Researcher: The target is an ASCH domain-containing protein from Pseudomonadota.

Target sequence: MQSLEIVARLLPEVRSGKKLHTIRWQERKISPGPMLYVNAEDAADMLIVWVTNVETMPLSAVAHHLGKSKEWPDDVLLAGMREHYPGIDMDSMVEIIHHLPPASD

Starting binder: MDKKVLKKLRLYAYRGANLYVFYRNNGINDEELLEELDEAFDLIKEIVKMDPEKRKKTVESEEFQEYFDKRFKKNEEIKEKYKKKLKEN

Computed backbone of the complex, before any changes:
């Protein structure tokens, strides 16, 4: 089953439906269908989501594409991405992985 | 039309994921059971890649429903057996 690691502090946002996408660079290929988020700090903490589509674009296009231009000026977005990907720049081709909120129990 | 088919696939994927997570969290390391669930997830993923018409035909077939129902029935029985053991302690 396809999976991606996620930082523990973001899992509550996925569970609540506030987080409906993730932006990745040079990671494993994700396709539409089921995907597991795995807590990077606790591999037993997993959460299934349904991936609806995957888009590829330069990092420079992401904020406008997601309607986040005010929240994510270039310097903010780049600094945030460099915390996880030190070699990333605005020309880097990233994948935006869109997903539904997890199904409630 | 296709939304109904995709919803059914999501429900099967959700059932399988709950079983997979239950096995992993309870130290049930039966490779055959985990592989059966992984195969089911791979099949769902391949069906999602199909054209909407072919996807509908596949999901509506008796072979599809028998495959998933049989696998999940077996796995749900194993899960309930372990839940009963936990409550008795």
């Amino acid at each position: 089953m396809q999976s991606l690691e996620i930082v523990a502090r973001l899992l509550p946002e996925v569970r609540s439906g506030k987080k409906l996408h993730t932006i990745r660079w040079q990671e494993r290929k994700i396709s539409p269908g089921p995907m597991l988020y795995v807590n990077a700090e606790d591999a037993a903490d997993m959460l299934i989501v349904w991936v609806t589509n995957v888009e590829t674009m330069p990092l420079s296009a992401v904020a406008h594409h997601l309607g986040k231009s005010k929240e994510w000026p270039d310097d903010v977005l780049l600094a945030g991405m460099r915390e996880h990907y030190p070699g990333i720049d605005m020309d880097s081709m990233v994948e935006i992985i869109h997903h539904l909120p997890p199904a409630s129990d | 039309m296709d939304k109904k088919v995709l919803k059914k696939l999501r429900l099967y994927a959700y059932r399988g994921a709950n079983l997979y997570v239950f096995y992993r969290n309870n130290g049930i390391n039966d490779e055959e059971l985990l592989e059966e669930l992984d195969e089911a997830f791979d099949l769902i993923k391949e069906i999602v890649k199909m054209d909407p018409e072919k996807r509908k035909k596949t999901v509506e077939s008796e072979e599809f429903q028998e495959y998933f129902d049989k696998r999940f029935k077996k796995n749900e029985e194993i899960k309930e057996k372990y839940k009963k053991k936990l409550k008795e302690n």

Modeller: All structures and outcomes here come from comparing computed predictions, and none is measured.

Researcher: What does tryptophan in place of the binder's Asn25 do?

Modeller: Asn25, on helix 1, only grazes target Ala44 and Met46. The edit is predicted to be deleterious. The variant has no reliable placement on the target, perhaps because this edge cannot accommodate a large ring. The starting binder remains the template, the design on which edits are made.

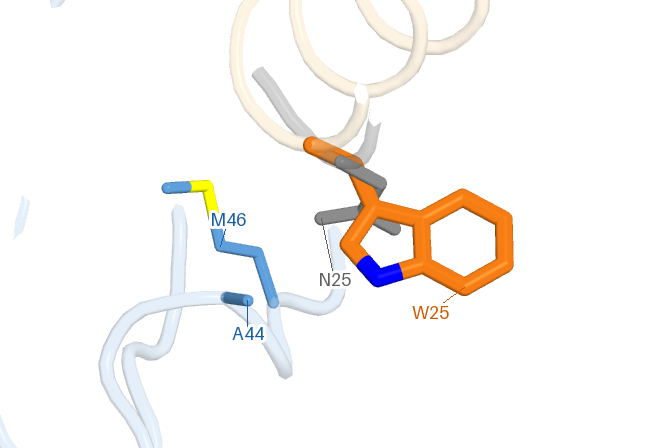
Tryptophan in place of Asn25 near target Ala44 and Met46, with the old side chain gray, the new one orange and target residues blue. Dashes in these pictures mark polar contacts in a single prediction; only those that persist from model to model count as bonds in the text.

Researcher: And aspartate in place of Tyr14?

Modeller: Tyr14, on helix 1, rests against target Ile48 and Ala103. This variant is inferior by the score, and its docking is uncertain. A short, charged side chain probably covers those nonpolar residues poorly.

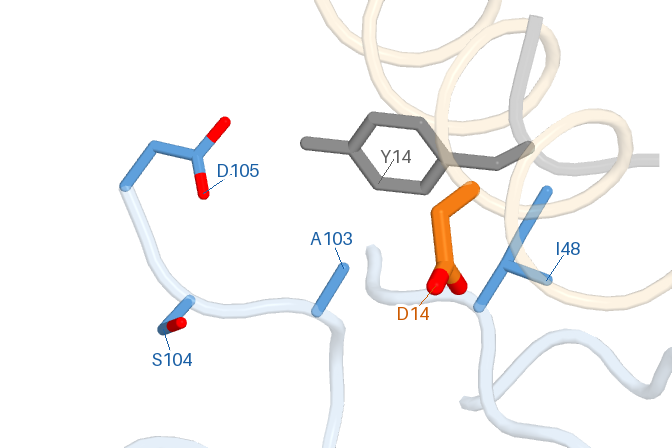
Aspartate in place of Tyr14, with target Ile48, Ala103, Ser104 and Asp105.

Researcher: What about glycine in place of Val48?

Modeller: From helix 2, Val48 meets target Pro32 and Trp50. Glycine is predicted to destabilize the complex. No clear arrangement emerges, plausibly because glycine removes the nonpolar contact and loosens the helix.

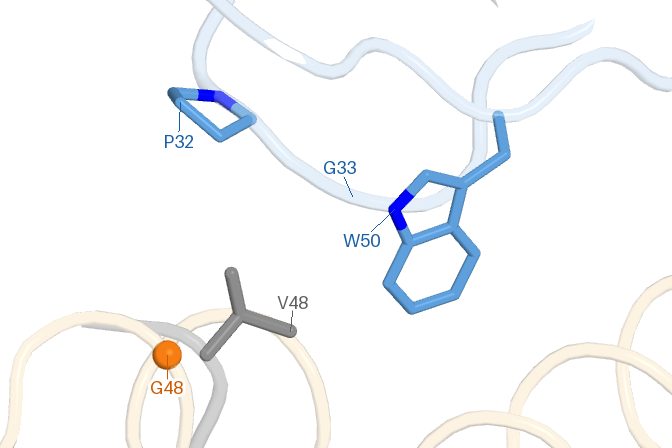
Glycine in place of Val48, overlaid on the template's pose, with target Pro32, Gly33 and Trp50.

Researcher: How does tyrosine in place of Leu9 fare?

Modeller: Leu9, on helix 1, lies against target Trp50. Tyrosine is predicted to be deleterious, leaving the binder's position unresolved. Its rigid ring may fit that tryptophan less well than leucine does.

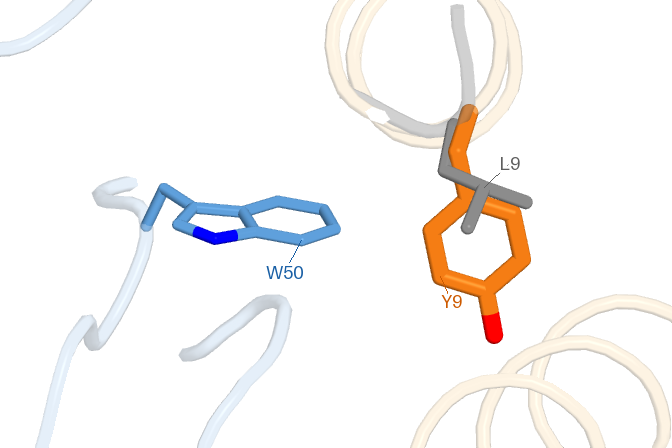
Tyrosine in place of Leu9, overlaid on the template's pose, with target Trp50.

Researcher: And phenylalanine in place of Arg10?

Modeller: Arg10, on helix 1, contacts target Trp50 and Leu100. The variant is inferior by the score and lacks a dependable pose. Phenylalanine presumably cannot reproduce arginine's flexible reach or charged tip.

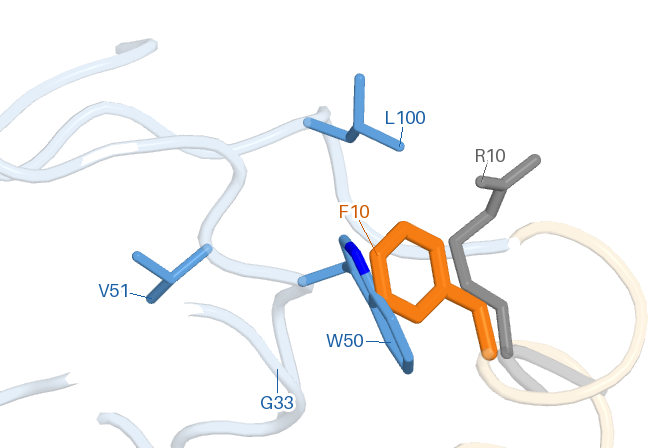
Phenylalanine in place of Arg10, overlaid on the template's pose, with target Gly33, Trp50, Val51 and Leu100.

Researcher: What happens with tryptophan in place of Leu9?

Modeller: This replacement of the leucine beside target Trp50 is predicted to destabilize the complex. Docking is again uncertain, and together with the tyrosine result this suggests limited room for aromatic bulk.

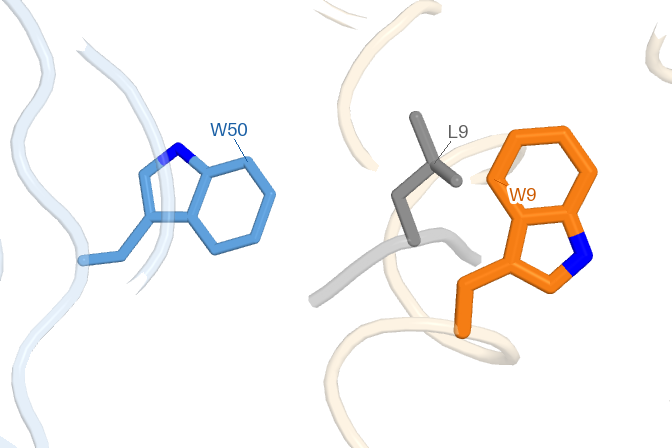
Tryptophan in place of Leu9, overlaid on the template's pose, with target Trp50.

Researcher: What about glutamine in place of Leu6?

Modeller: Leu6, on helix 1, just brushes target Trp50. The edit is predicted to be beneficial. Gln6 settles against that ring, perhaps because its longer side chain reaches further while its amide tolerates water. This variant becomes the template.

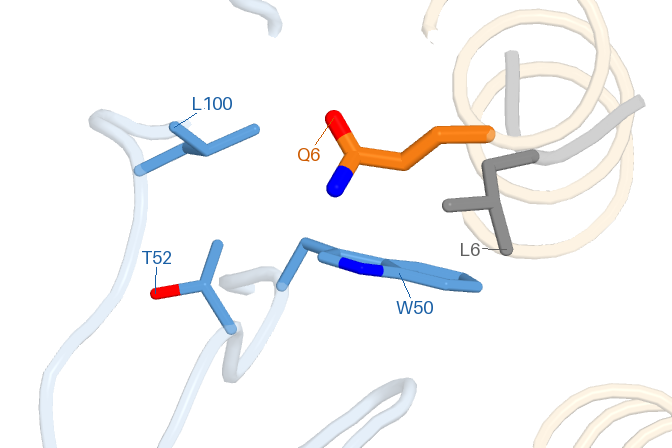
Glutamine in place of Leu6, with target Trp50, Thr52 and Leu100.

Researcher: And valine in place of Ala17?

Modeller: Ala17, on helix 1, sits against target Ile48. Valine is far inferior by the score, with no trustworthy placement. The fit is probably too close for a branched side chain, and valine also favors helices less than alanine.

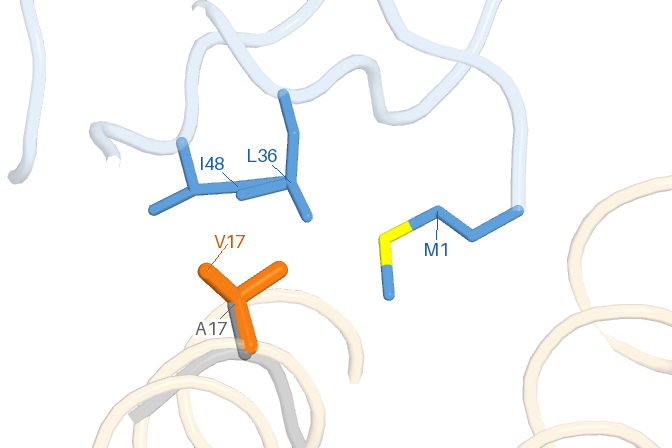
Valine in place of Ala17, overlaid on the template's pose, with target Met1, Leu36 and Ile48.

Researcher: What does lysine in place of Arg10 do?

Modeller: In this template, Arg10 touches the target's Trp50 and Leu100, hydrogen-bonds to its Ser104 backbone and forms a salt bridge with its Asp105. Lysine is predicted to be strongly deleterious, and the complex is poorly defined. Charge alone seems insufficient; arginine's flat, hydrogen-bonding guanidinium group may matter.

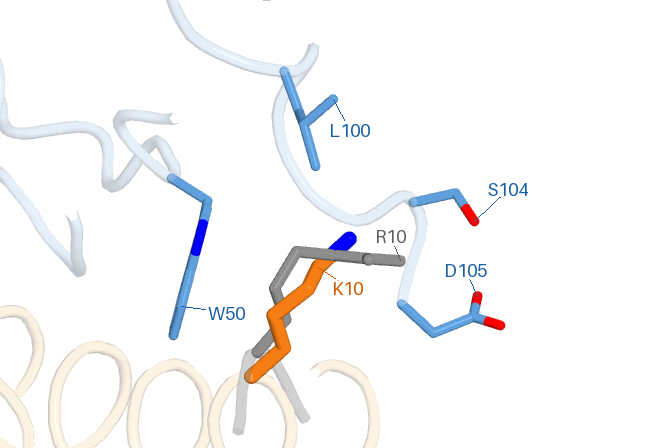
Lysine in place of Arg10, with target Trp50, Leu100, Ser104 and Asp105.

Researcher: How about asparagine in place of Lys45?

Modeller: Lys45, on helix 2, skims target Ser31 and Pro34. The edit is predicted to be neutral and is not kept. Asn45 grazes only target Pro34, while binder Tyr14 gains contact with target Val49 and a hydrogen bond to the target's Trp50 backbone. Position 45 is probably too peripheral to matter much.

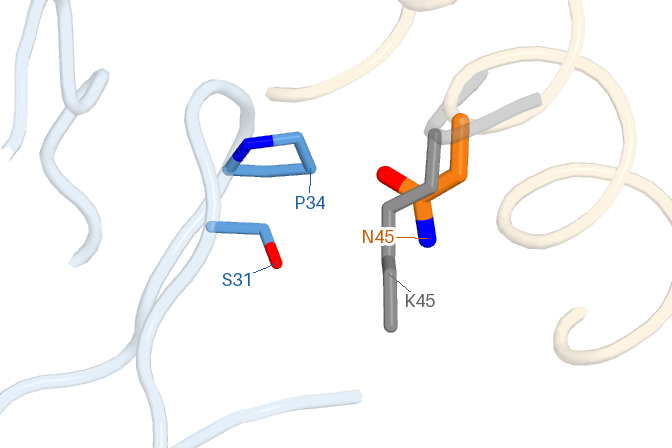
Asparagine in place of Lys45, with target Ser31 and Pro34.

Researcher: And isoleucine in place of Val21?

Modeller: Val21, on helix 1, leans on target Met46. The variant is superior by the score. Ile21 keeps that partner, and its extra carbon may fill the nonpolar space more fully. It joins Gln6 in the template.

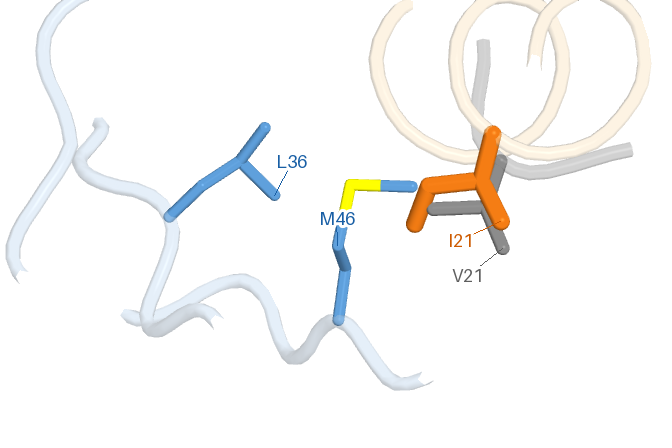
Isoleucine in place of Val21, with target Leu36 and Met46.

Researcher: What comes of leucine in place of Phe41?

Modeller: Phe41, on helix 2, contacts target Met1. Leucine is predicted to stabilize the complex. It retains the contact, binder Asp38 now touches Met1 too, and both Asp38 and binder Asp42 hydrogen-bond to that residue's backbone. The smaller side chain may let the target's amino terminus nestle against the helix. Leu41 enters the template.

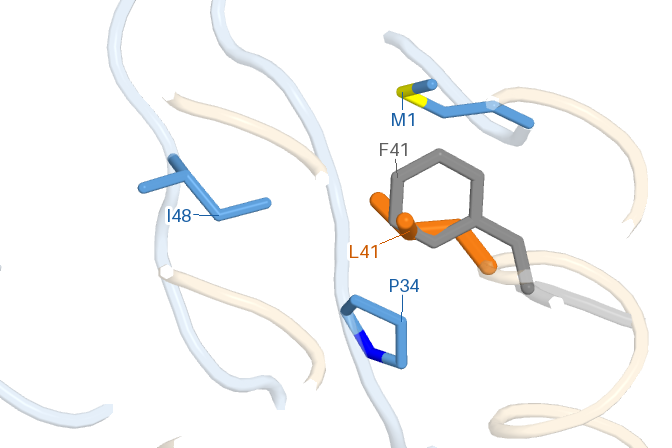
Leucine in place of Phe41, with target Met1, Pro34 and Ile48.

Researcher: And leucine in place of Tyr20?

Modeller: Tyr20, on helix 1, spans target Met1 and Leu36. The edit is predicted to destabilize the complex greatly. Leu20 makes no consistent target contact, and binder Asp38 and Asp42 lose their hold on target Met1. Tyrosine's reach probably helps position that terminus.

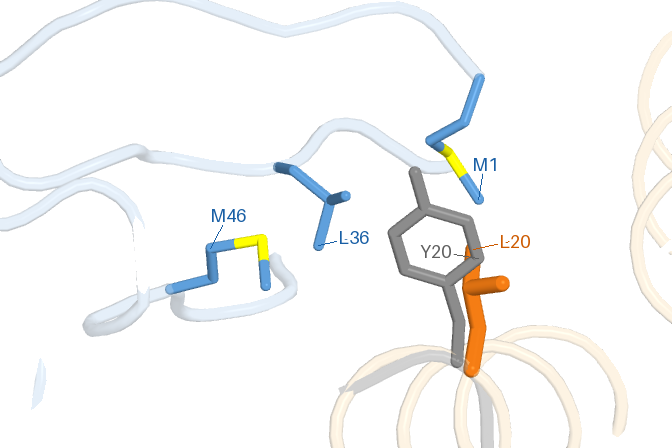
Leucine in place of Tyr20, with target Met1, Leu36 and Met46.

Researcher: What about phenylalanine in place of Val48?

Modeller: Val48 still lies against target Pro32 and Trp50. This variant is far inferior by the score and finds no convincing pose. Taken with glycine, it suggests that the site needs some nonpolar bulk but has little spare room.

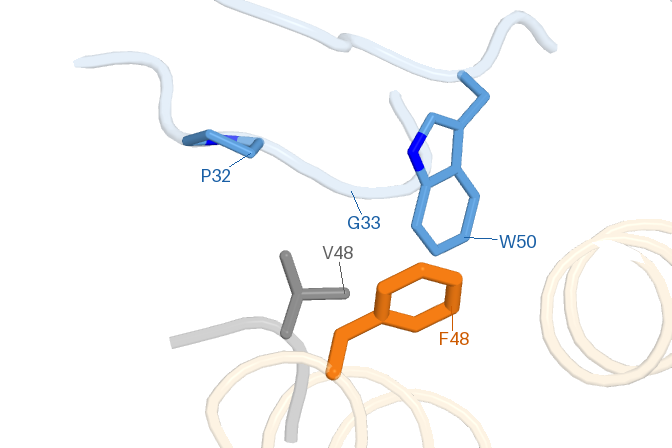
Phenylalanine in place of Val48, with target Pro32, Gly33 and Trp50.

Researcher: How does isoleucine in place of Asp38 fare?

Modeller: Asp38, on helix 2, touches target Met1 and hydrogen-bonds to its backbone. Isoleucine is predicted to be strongly deleterious. It keeps the contact without the hydrogen bond, and binder Tyr14 loses target Ala103. A carboxylate likely suits the target's amino terminus, which can carry a positive charge.

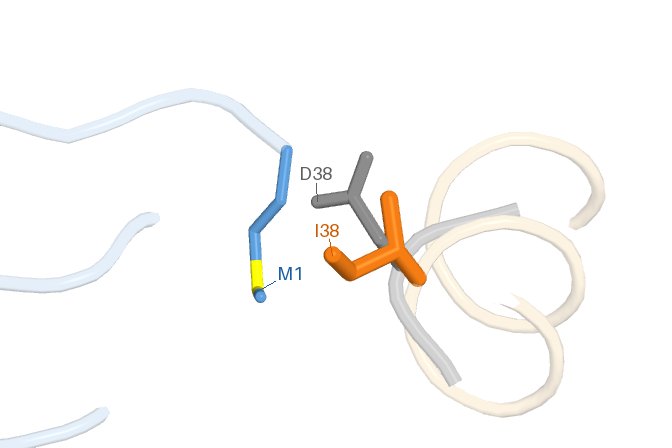
Isoleucine in place of Asp38, with target Met1.

Researcher: And phenylalanine in place of Ile21?

Modeller: Ile21 now contacts target Leu36 and Met46. Phenylalanine is inferior by the score. It keeps both and adds target Leu47 and Ile48, while binder Val48 reaches target Gly33. However, binder Tyr14 loses target Trp50, and binder Tyr20 loses target Leu36. The ring may gain its contacts by displacing useful ones.

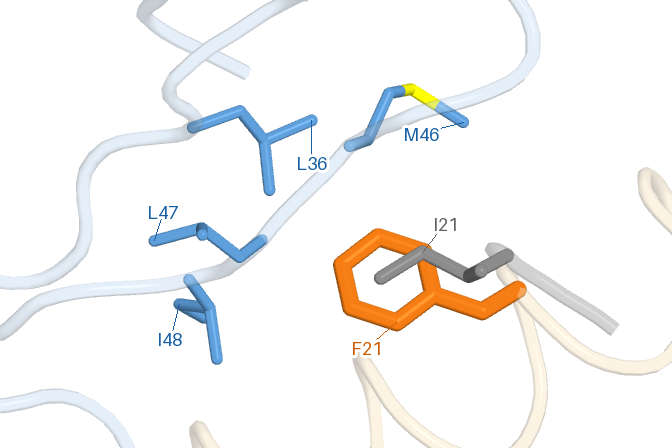
Phenylalanine in place of Ile21, with target Leu36, Met46, Leu47 and Ile48.

Researcher: What does phenylalanine in place of Tyr20 do?

Modeller: The template's Tyr20 rests on target Met1 and Leu36. The edit is predicted to be deleterious. Phe20 keeps both partners, so the contacts do not explain the result, though the hydroxyl apparently contributes.

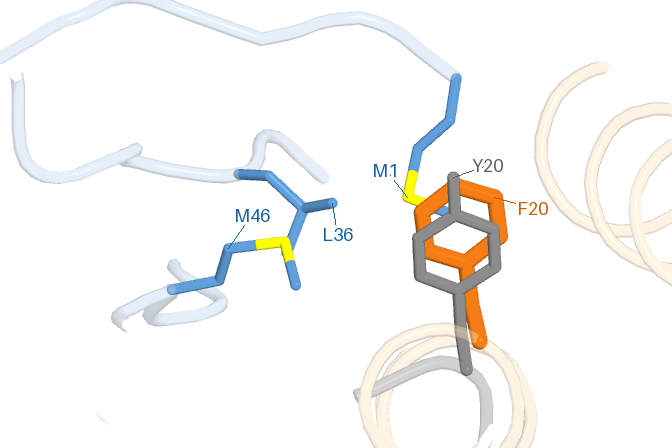
Phenylalanine in place of Tyr20, with target Met1, Leu36 and Met46.

Researcher: Which design is best overall?

Modeller: The template with glutamine in place of Leu6, isoleucine in place of Val21 and leucine in place of Phe41. It is far superior to the start by the score, and its interface is predicted with confidence.

Its sequence: MDKKVQKKLRLYAYRGANLYIFYRNNGINDEELLEELDEALDLIKEIVKMDPEKRKKTVESEEFQEYFDKRFKKNEEIKEKYKKKLKEN

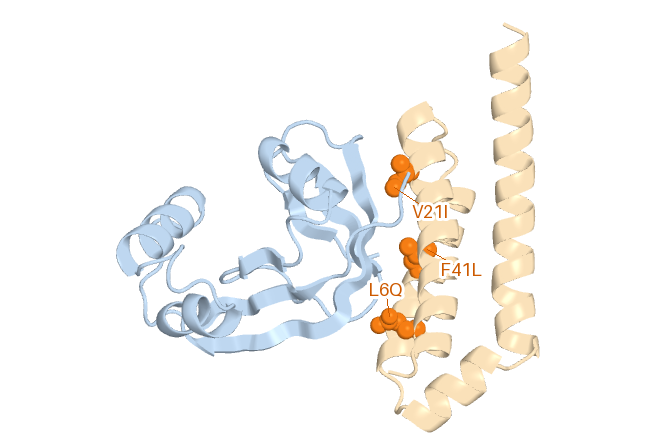
The final complex, with the target pale blue, the binder pale orange and side chains that differ from the start as orange spheres.

Researcher: What does this target want from a binder?

Modeller: The predictions favor two helices fitted closely to a largely nonpolar surface. Around target Trp50, they favor glutamine at binder position 6, leucine at 9, arginine at 10 and valine at 48. Binder Ala13 and Ile44 also meet that ring, though no variant tests them. Target Ile48 is best served by the binder's aromatic Tyr14 and small Ala17, and target Leu36 and Met46 by a medium aliphatic side chain at binder position 21. Around target Met1, the preferred binder residues are Tyr20 with its hydroxyl, Leu41 and a hydrogen-bonding Asp38.

The predictions disfavor aromatic replacements at binder positions 9, 10, 21, 25 and 48, branching at 17, aspartate at 14 and glycine at 48. They also caution against seemingly mild edits, such as lysine in place of Arg10 or phenylalanine in place of Tyr20.